The starting design was a 66-residue minibinder modelled against an rRNA maturation factor from the Microgenomates group. All structures and binding effects described here were inferred by computation rather than observed.

Target sequence: MLKVLIKKQSNYPISNLKIRKTLEAFFEKHGMVSDSVVYVSIVGEKTMLELARKYLGEKNTLHNVLSFTEGETKGEFVYPNDKMLRLGEIILCYPKIFSEAKEEGVMIEKKALDLVEHAGLHLMGIHHE

Starting binder sequence: MKLGFSALFLLLLAIEVANGKVDVDPENAEVVEEAEKQIQSMSEDERKKLKKELMEEMKNMKAYPN

Predicted complex (target, then binder):
């Protein structure tokens, strides 16, 4: 079973249901058997630039998507004690996806879902290694 | 006390709560709202401890571009 937690920094019009179904279908297709959780955040340019600056050392590169893996933790506040596999986080930058989709002549939601699938595949592949 | 989320998700949630803009998937709304209430009810010492824990956990994260 895959649990998908989704949040947005603004009213970005990408269907939460379609994001969840895309990741769930991909999880099943790849035969993953461990109960897993993945986090999805849809953010603006400011947040994505800060993440790229902090974690990739990039000053002015705006990414359409970033994936993050997490290590084990014994902190007081993070991660429930539920023995679920934490696949990681998928961070989508809606303004960047919007501009790229428009330039490419494709539907914004289609591009966003393709990026979600690609990032999900990457996270699932990391945890199989 | 466990808030039930990853460090990055919690950091972004705290930023979004401070900015007054959070759009949460209805299926996880109850869990996220409970976490928001717990964060808002924290003492200053608890918030400092939360911030320290989040920053420590984020040092162990790896980011991957598309």
């Amino acid at each position: 079973m895959l649990k998908v937690l989704i949040k947005k920094q603004s009213n970005y019009p990408i269907s939460n249901l379609k994001i969840r179904k895309t990741l769930e279908a991909f999880f099943e297709k790849h035969g993953m058997v461990s109960d897993s959780v993945v986090y999805v955040s849809i953010v603006g340019e400011k947040t994505m630039l800060e993440l790229a600056r902090k974690y990739l050392g990039e000053k002015n590169t705006l990414h359409n998507v970033l994936s993050f893996t997490e290590g084990e933790t014994k902190g007081e506040f993070v991660y429930p004690n539920d023995k679920m596999l934490r696949l990681g986080e998928i961070i989508l930058c809606y303004p960047k996806i919007f501009s790229e989709a428009k330039e490419e002549g494709v539907m914004i939601e289609k591009k966003a879902l393709d990026l979600v699938e690609h990032a999900g595949l990457h996270l699932m592949g990391i945890h199989h290694e | 006390m466990k808030l039930g989320f990853s460090a990055l998700f919690l950091l972004l949630l705290a930023i979004e709560v401070a900015n007054g803009k959070v759009d949460v998937d209805p299926e996880n709304a109850e869990v996220v709202e409970e976490a928001e209430k717990q964060i808002q009810s924290m003492s200053e010492d608890e918030r400092k401890k939360l911030k320290k824990e989040l920053m420590e956990e984020m040092k162990n994260m790896k980011a991957y571009p598309n």

The binder held on through two stretches of backbone hydrogen bonds: its D23 and D25 paired with target K8 and I6, and its K62 and Y64 with target T69 and S67. Between them, its first helix laid L8 against target F68, E89 and I91, and F9 against target L5, K7 and Y39. Acidic binder side chains met target K7 and R20, while the N-terminus and third helix leaned on target G75 to Y79.

Each trial changed the parent sequence, meaning the best design up to that point. Swaps always refer to binder residues.

## Trial 1: E53Q

With E53Q, recognition of the target was predicted to deteriorate. On the binder's third helix, E53 had hydrogen-bonded to the backbone of target E76, F77 and V78. A carboxylate can gather several backbone NH groups, which a neutral amide probably did less well. The variant could not be placed reliably and was dropped.

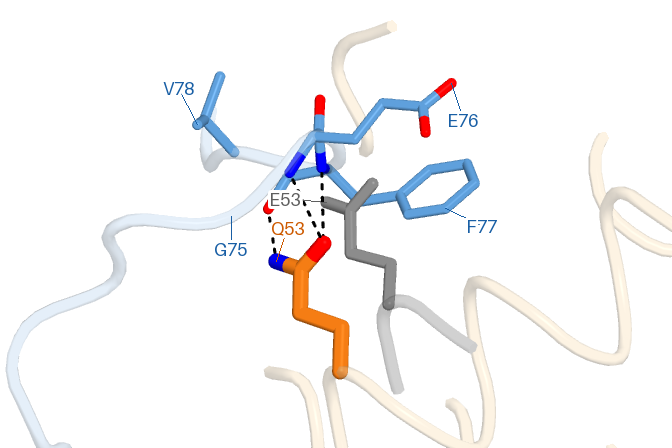
E53Q beside target G75, E76, F77 and V78, with the old side chain gray, the new one orange and target residues blue. In every panel, a dashed line is a polar contact in that particular model; the discussion ignores those that don't recur across predictions.

## Trial 2: K2N+L8M

Predicted binding improved after K2N+L8M. Binder N2 gave up the lysine's contacts with target G75 and E76, and neighbouring L3 lost its backbone bond to target F77. In the first helix, M8 kept target F68 and E89 and reached L51 in place of I91. Flexible methionine may have fitted this largely nonpolar patch better, though neither swap was tested alone. Both entered the parent sequence.

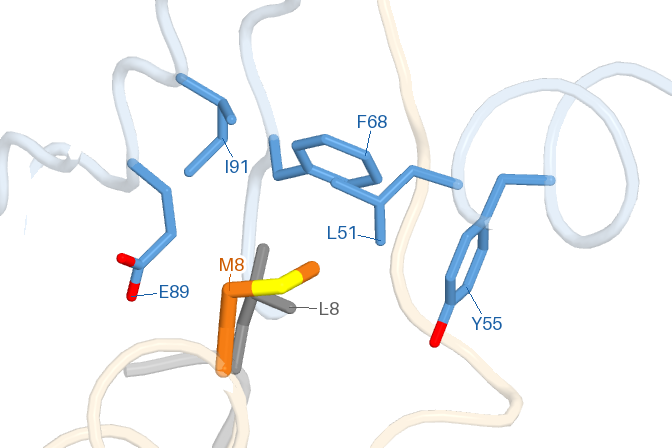
L8M among target L51, Y55, F68, E89 and I91.

## Trial 3: N19Q+Y64K

N19Q+Y64K was a large predicted loss for binding. Binder N19 had only grazed target Q9, whereas Y64, in the second strand, paired with target S67 and rested against I126. Trading that ring for a flexible, charged chain seemed the likelier cause, but the swaps came together and gave no dependable structure. Neither was kept.

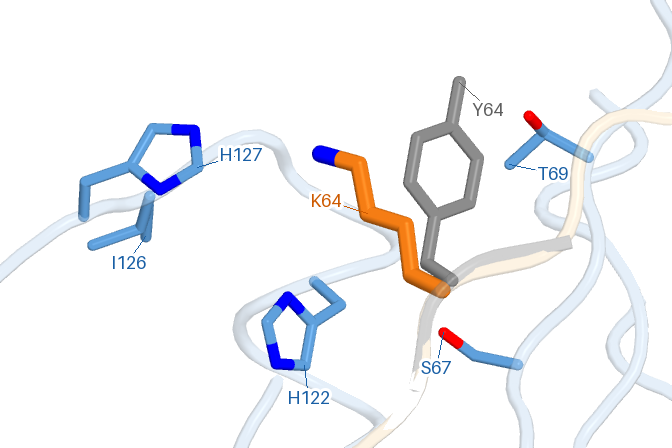
Y64K near target S67, T69, H122, I126 and H127.

## Trial 4: N2H+I15W

The computed effect of N2H+I15W on binding was strongly unfavorable. Binder N2 had no lasting partner, and I15, in the first helix, only brushed target T47. Tryptophan may have been too bulky there, but such sparse contacts did not explain why the binder's placement became uncertain. The parent sequence stood.

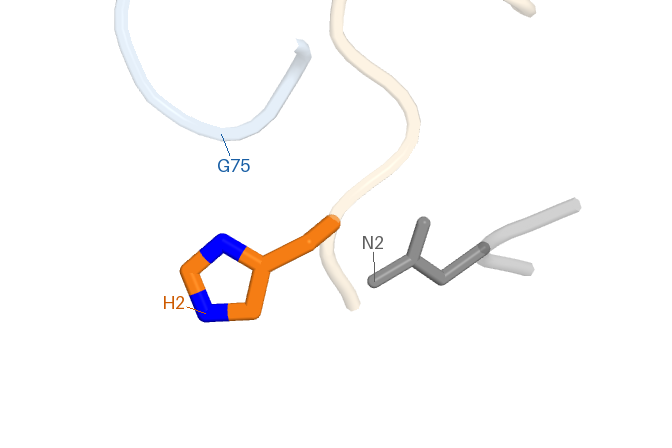
N2H near target G75, with the variant overlaid on the parent's pose.

## Trial 5: K21L

The modelled interface with K21L was likely worse than that of the parent sequence. Binder K21, in the loop before the first strand, had made a backbone hydrogen bond with target S10. Leucine merely skimmed target Q9 and S10, suggesting that the side chain influenced how the loop presented its backbone. A new bond from binder N66 to target H118 did not rescue the swap.

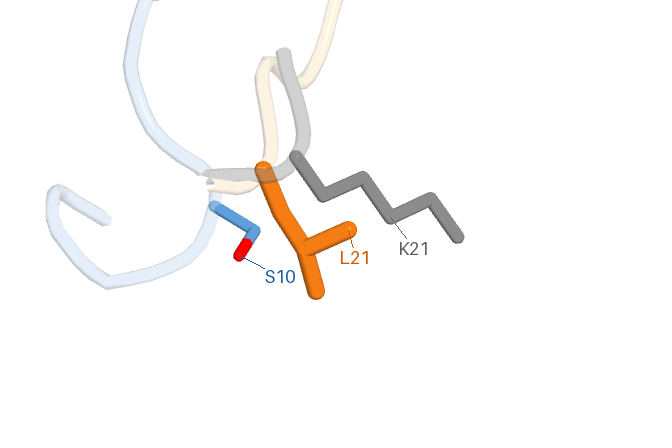
K21L beside target S10.

## Trial 6: F9Y

With F9Y, recognition was expected to deteriorate sharply. From the first helix, binder F9 had nestled against target L5, K7 and Y39. One added hydroxyl left no convincing bound arrangement, perhaps because the site lacked room for it or a partner to offset its burial. Phenylalanine stayed.

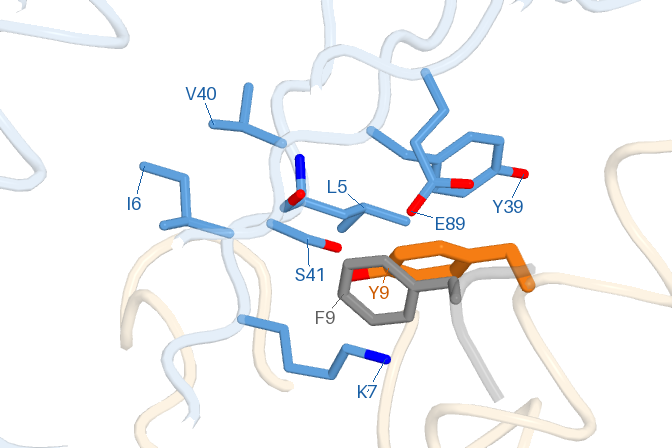
F9Y with surrounding target residues, including L5, K7, Y39 and E89.

## Trial 7: D23L+N66R

Computed binding deteriorated after D23L+N66R. In the first strand, binder D23 had held target K8 by both a backbone bond and a salt bridge, and leucine kept neither. Nearby, binder D25 and E27 lost packing against target N16 and R20. At the C-terminus, R66 kept target V65 and added L115 and H118, but the losses around the strand apparently outweighed this. The pair was discarded.

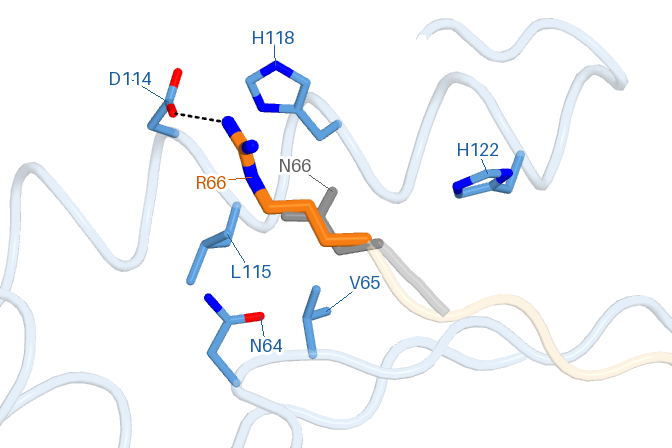
N66R with nearby target residues, including V65, L115 and H118.

## Trial 8: G20A+K21R

G20A+K21R was a heavy loss for predicted binding. Binder G20 had lightly touched target Q9, beside the backbone bond from binder K21 to target S10. Glycine permits turns that alanine resists, so this loop may have been distorted despite keeping its charge. Without a trustworthy structure, arginine's part remained open. Neither swap went forward.

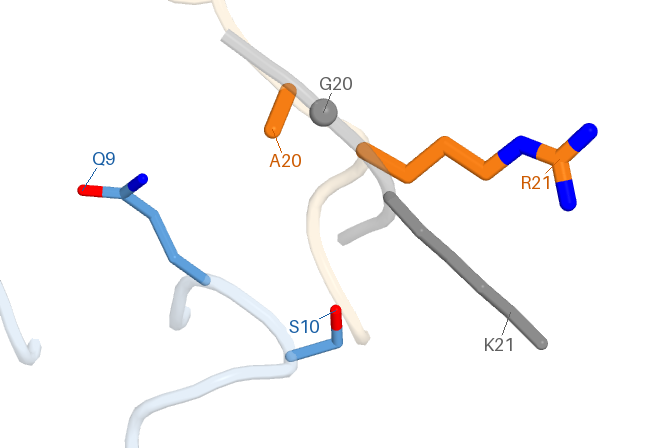
G20A and K21R beside target Q9 and S10.

## Trial 9: K62R

The predicted effect of K62R was strongly unfavorable. In the second strand, binder K62 had paired with target T69 through the backbone, which arginine could in principle also do. Yet the variant found no well-defined position, a result the contacts did not explain. Lysine was retained.

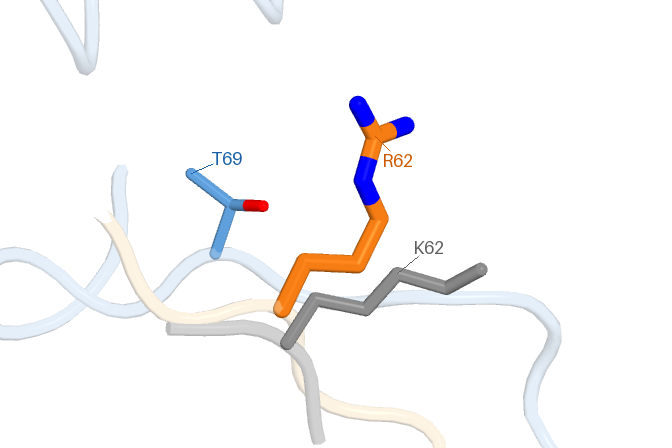
K62R beside target T69.

## Trial 10: S6M

With S6M, the modelled interface was likely far worse than the parent's. Binder S6, in the loop before the first helix, had sat against target Y39 and hydrogen-bonded to target E89. Methionine removed the hydroxyl and added bulk, either of which could explain the lack of a reliable complex. Serine stayed.

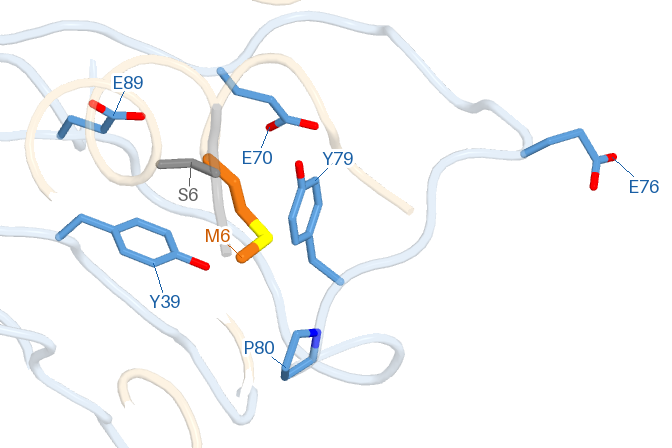
S6M with surrounding target residues, including Y39, E70, Y79 and E89.

## Trial 11: F5G+F9I

Given F5G+F9I, recognition was predicted to fall steeply. Both binder rings had touched target L5, with F9 also covering target K7 and Y39. Glycine may have loosened the N-terminal loop, and branched isoleucine may have been a poor substitute for a flat ring. No clear binding mode emerged, and the pair was dropped.

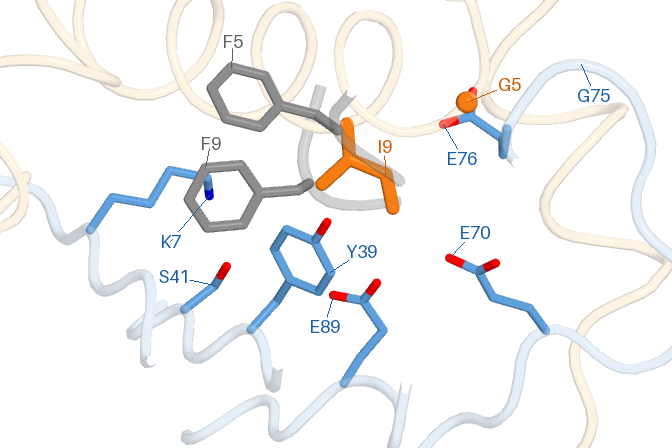
F5G and F9I overlaid on the parent's pose, near target residues including K7, Y39 and E76.

## Trial 12: M58Y+N66F

Predicted binding deteriorated greatly after M58Y+N66F. Binder M58, in the third helix, had made a backbone hydrogen bond to target Y55, and the terminal N66 lay against target V65. Either new ring could have crowded its site, but the complex was too uncertain to tell. The parent sequence was unchanged.

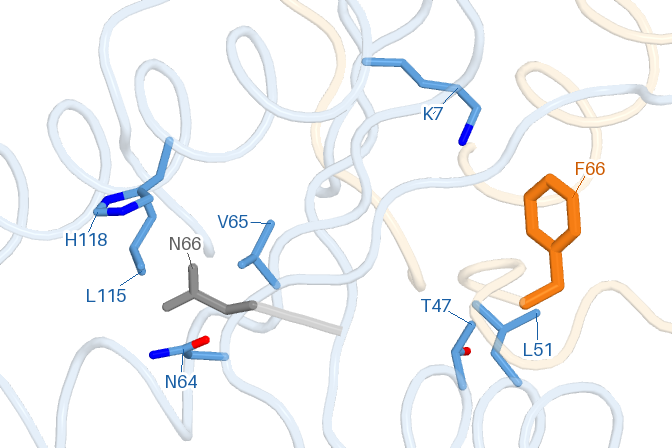
N66F overlaid on the parent's pose, with target residues including V65, L115 and H118.

## Trial 13: P26V+P65A

P26V+P65A was a major computed loss for binding. Binder P26, in a loop, had scarcely met target N16, while P65, in the second strand, rested on target L56. Both prolines adjoined residues that paired with the target's backbone, so their rigidity may have helped position those bonds. The variant had no secure placement and was set aside.

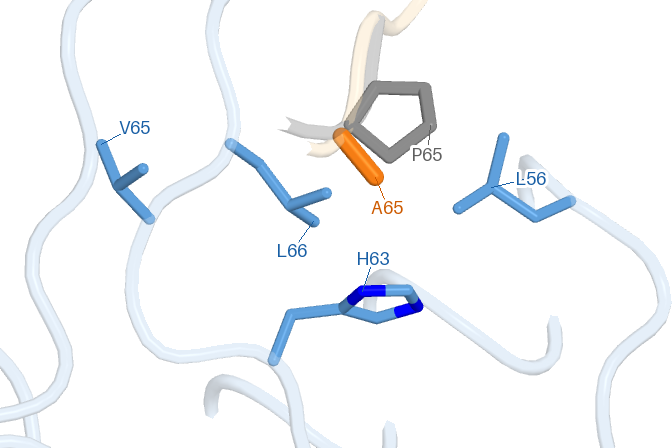
P65A near target L56, H63, V65 and L66.

## Trial 14: F5L

The expected effect of F5L on binding was favorable. In the N-terminal loop, phenylalanine had pressed on target L5, whereas leucine only brushed target L5 and Y39. Elsewhere, binder K62 gained a salt bridge to target E72. A smaller but still hydrophobic side chain may have let the binder settle better, though the local contacts alone did not explain the gain. F5L joined the parent sequence.

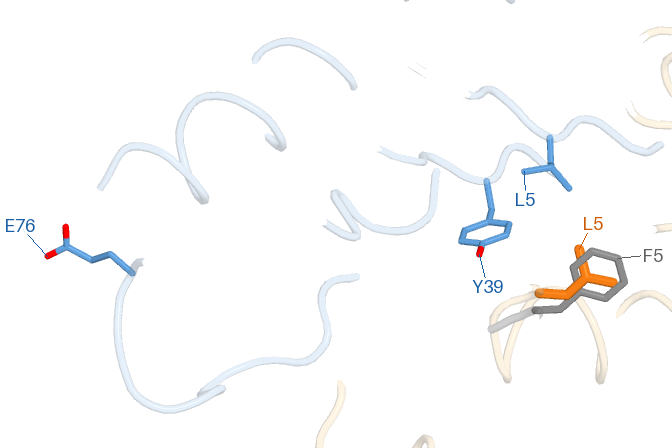
F5L beside target L5, Y39 and E76.

## Trial 15: S6A+N28H

The interface computed for S6A+N28H was likely much poorer than the parent's. Alanine could not make the hydroxyl bond from binder S6 to target E89, and histidine put a ring where binder N28, in a loop, had met target L5. As with S6M, the complex was ill-defined, which pointed toward the hydroxyl without clearing N28H. Neither swap was kept.

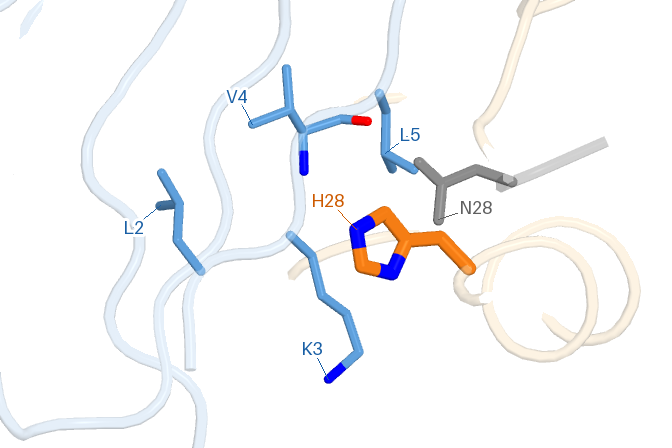
N28H near target L2, K3, V4 and L5.

## Trial 16: V24N+P65L

With V24N+P65L, recognition was expected to deteriorate severely. Binder V24 had only grazed target I6 and N16, but valine favors a strand far more than asparagine does. P65L again removed the proline lying against target L56. Either strand could have been disturbed, and no credible complex distinguished them. The parent sequence stood.

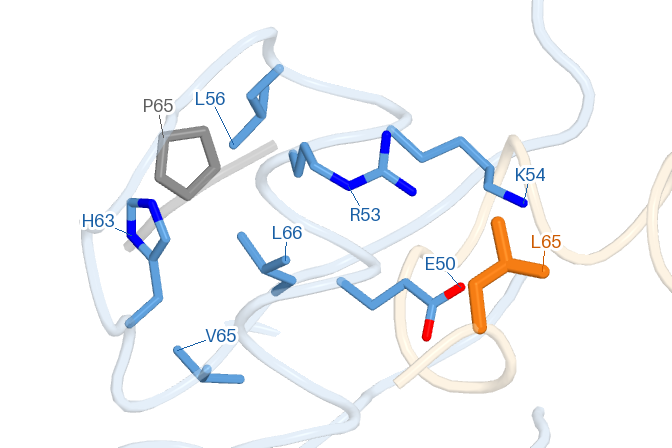
P65L overlaid on the parent's pose, with target residues including L56, H63 and V65.

## Trial 17: E27L+M58Q

E27L+M58Q was a large loss for modelled binding. Binder L27 still lay against target R20, and binder Q58 against target Y55, though without the earlier backbone bond. The second strand lost its salt bridge to target E72 and packing on target S67, while new contacts appeared elsewhere. Removing a loop's negative charge beside an arginine may have hurt, but the contacts only partly explained so large a drop. Both swaps were discarded.

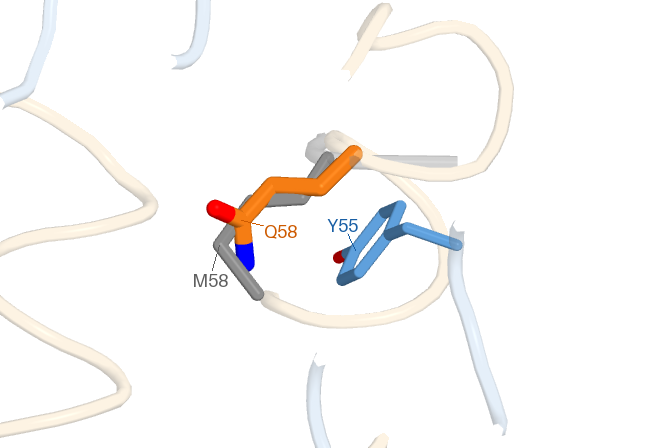
M58Q beside target Y55.

## Trial 18: L11Y+M55W

The predicted effect of L11Y+M55W was favorable. In the first helix, binder L11 had lacked a consistent partner, whereas tyrosine hydrogen-bonded to target E50 and K54. In the third helix, W55 kept methionine's contact with target K54 and extended onto target Y55, which binder M8 and A63 now also touched. The larger rings seemed to engage this target helix more fully, outweighing the lost contacts of binder K62 with target E72 and binder P65 with target L56. Both swaps were kept, their separate contributions unknown.

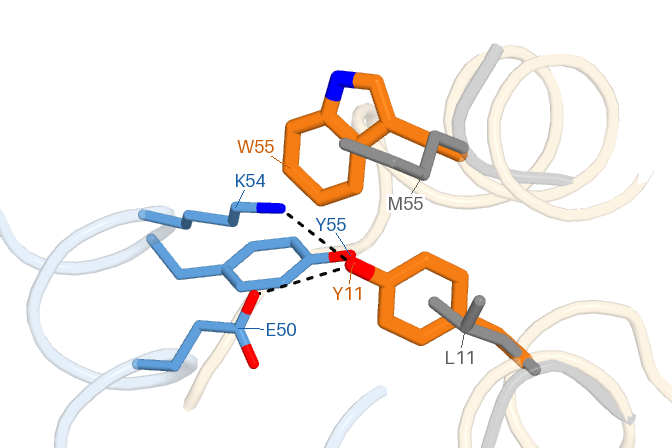
L11Y and M55W against target E50, K54 and Y55.

## The resulting design

The best design carried K2N+F5L+L8M+L11Y+M55W. It was predicted to bind far better than the start, with a confidently modelled interface.

Final binder sequence: MNLGLSAMFLYLLAIEVANGKVDVDPENAEVVEEAEKQIQSMSEDERKKLKKELWEEMKNMKAYPN

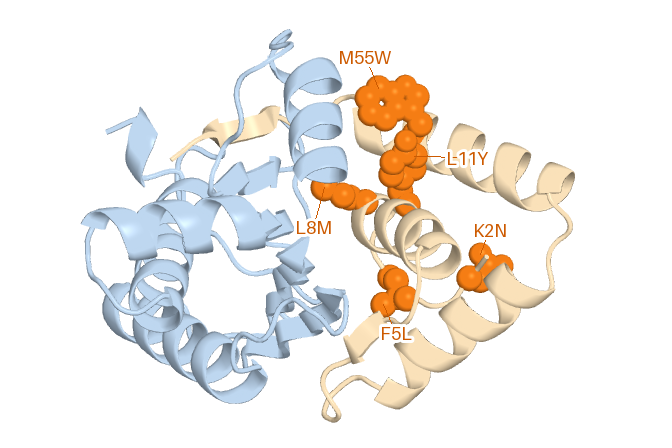
The whole final complex, with the target pale blue, the binder pale orange and side chains that differ from the start as orange spheres.

## What this target wants from a binder

The predictions favored preserving backbone pairing at both ends of the site: binder K21, D23 and D25 with target S10, K8 and I6, and binder K62 and Y64 with target T69 and S67. Acidic binder residues at 16, 23, 25 and 27 complemented target K7, K8 and R20.

Between those anchors, they favored phenylalanine at binder position 9, a small hydroxyl at 6 for target E89, and leucine over phenylalanine at 5. Paired swaps supported a flexible hydrophobic residue at binder position 8, with tyrosine at 11 and tryptophan at 55 to meet target E50, K54 and Y55.

The predictions disfavored leucine at binder position 21, methionine at 6, and even the conservative F9Y, E53Q and K62R. Less directly, they argued against replacing the binder's G20, Y64, prolines or first-strand aspartate.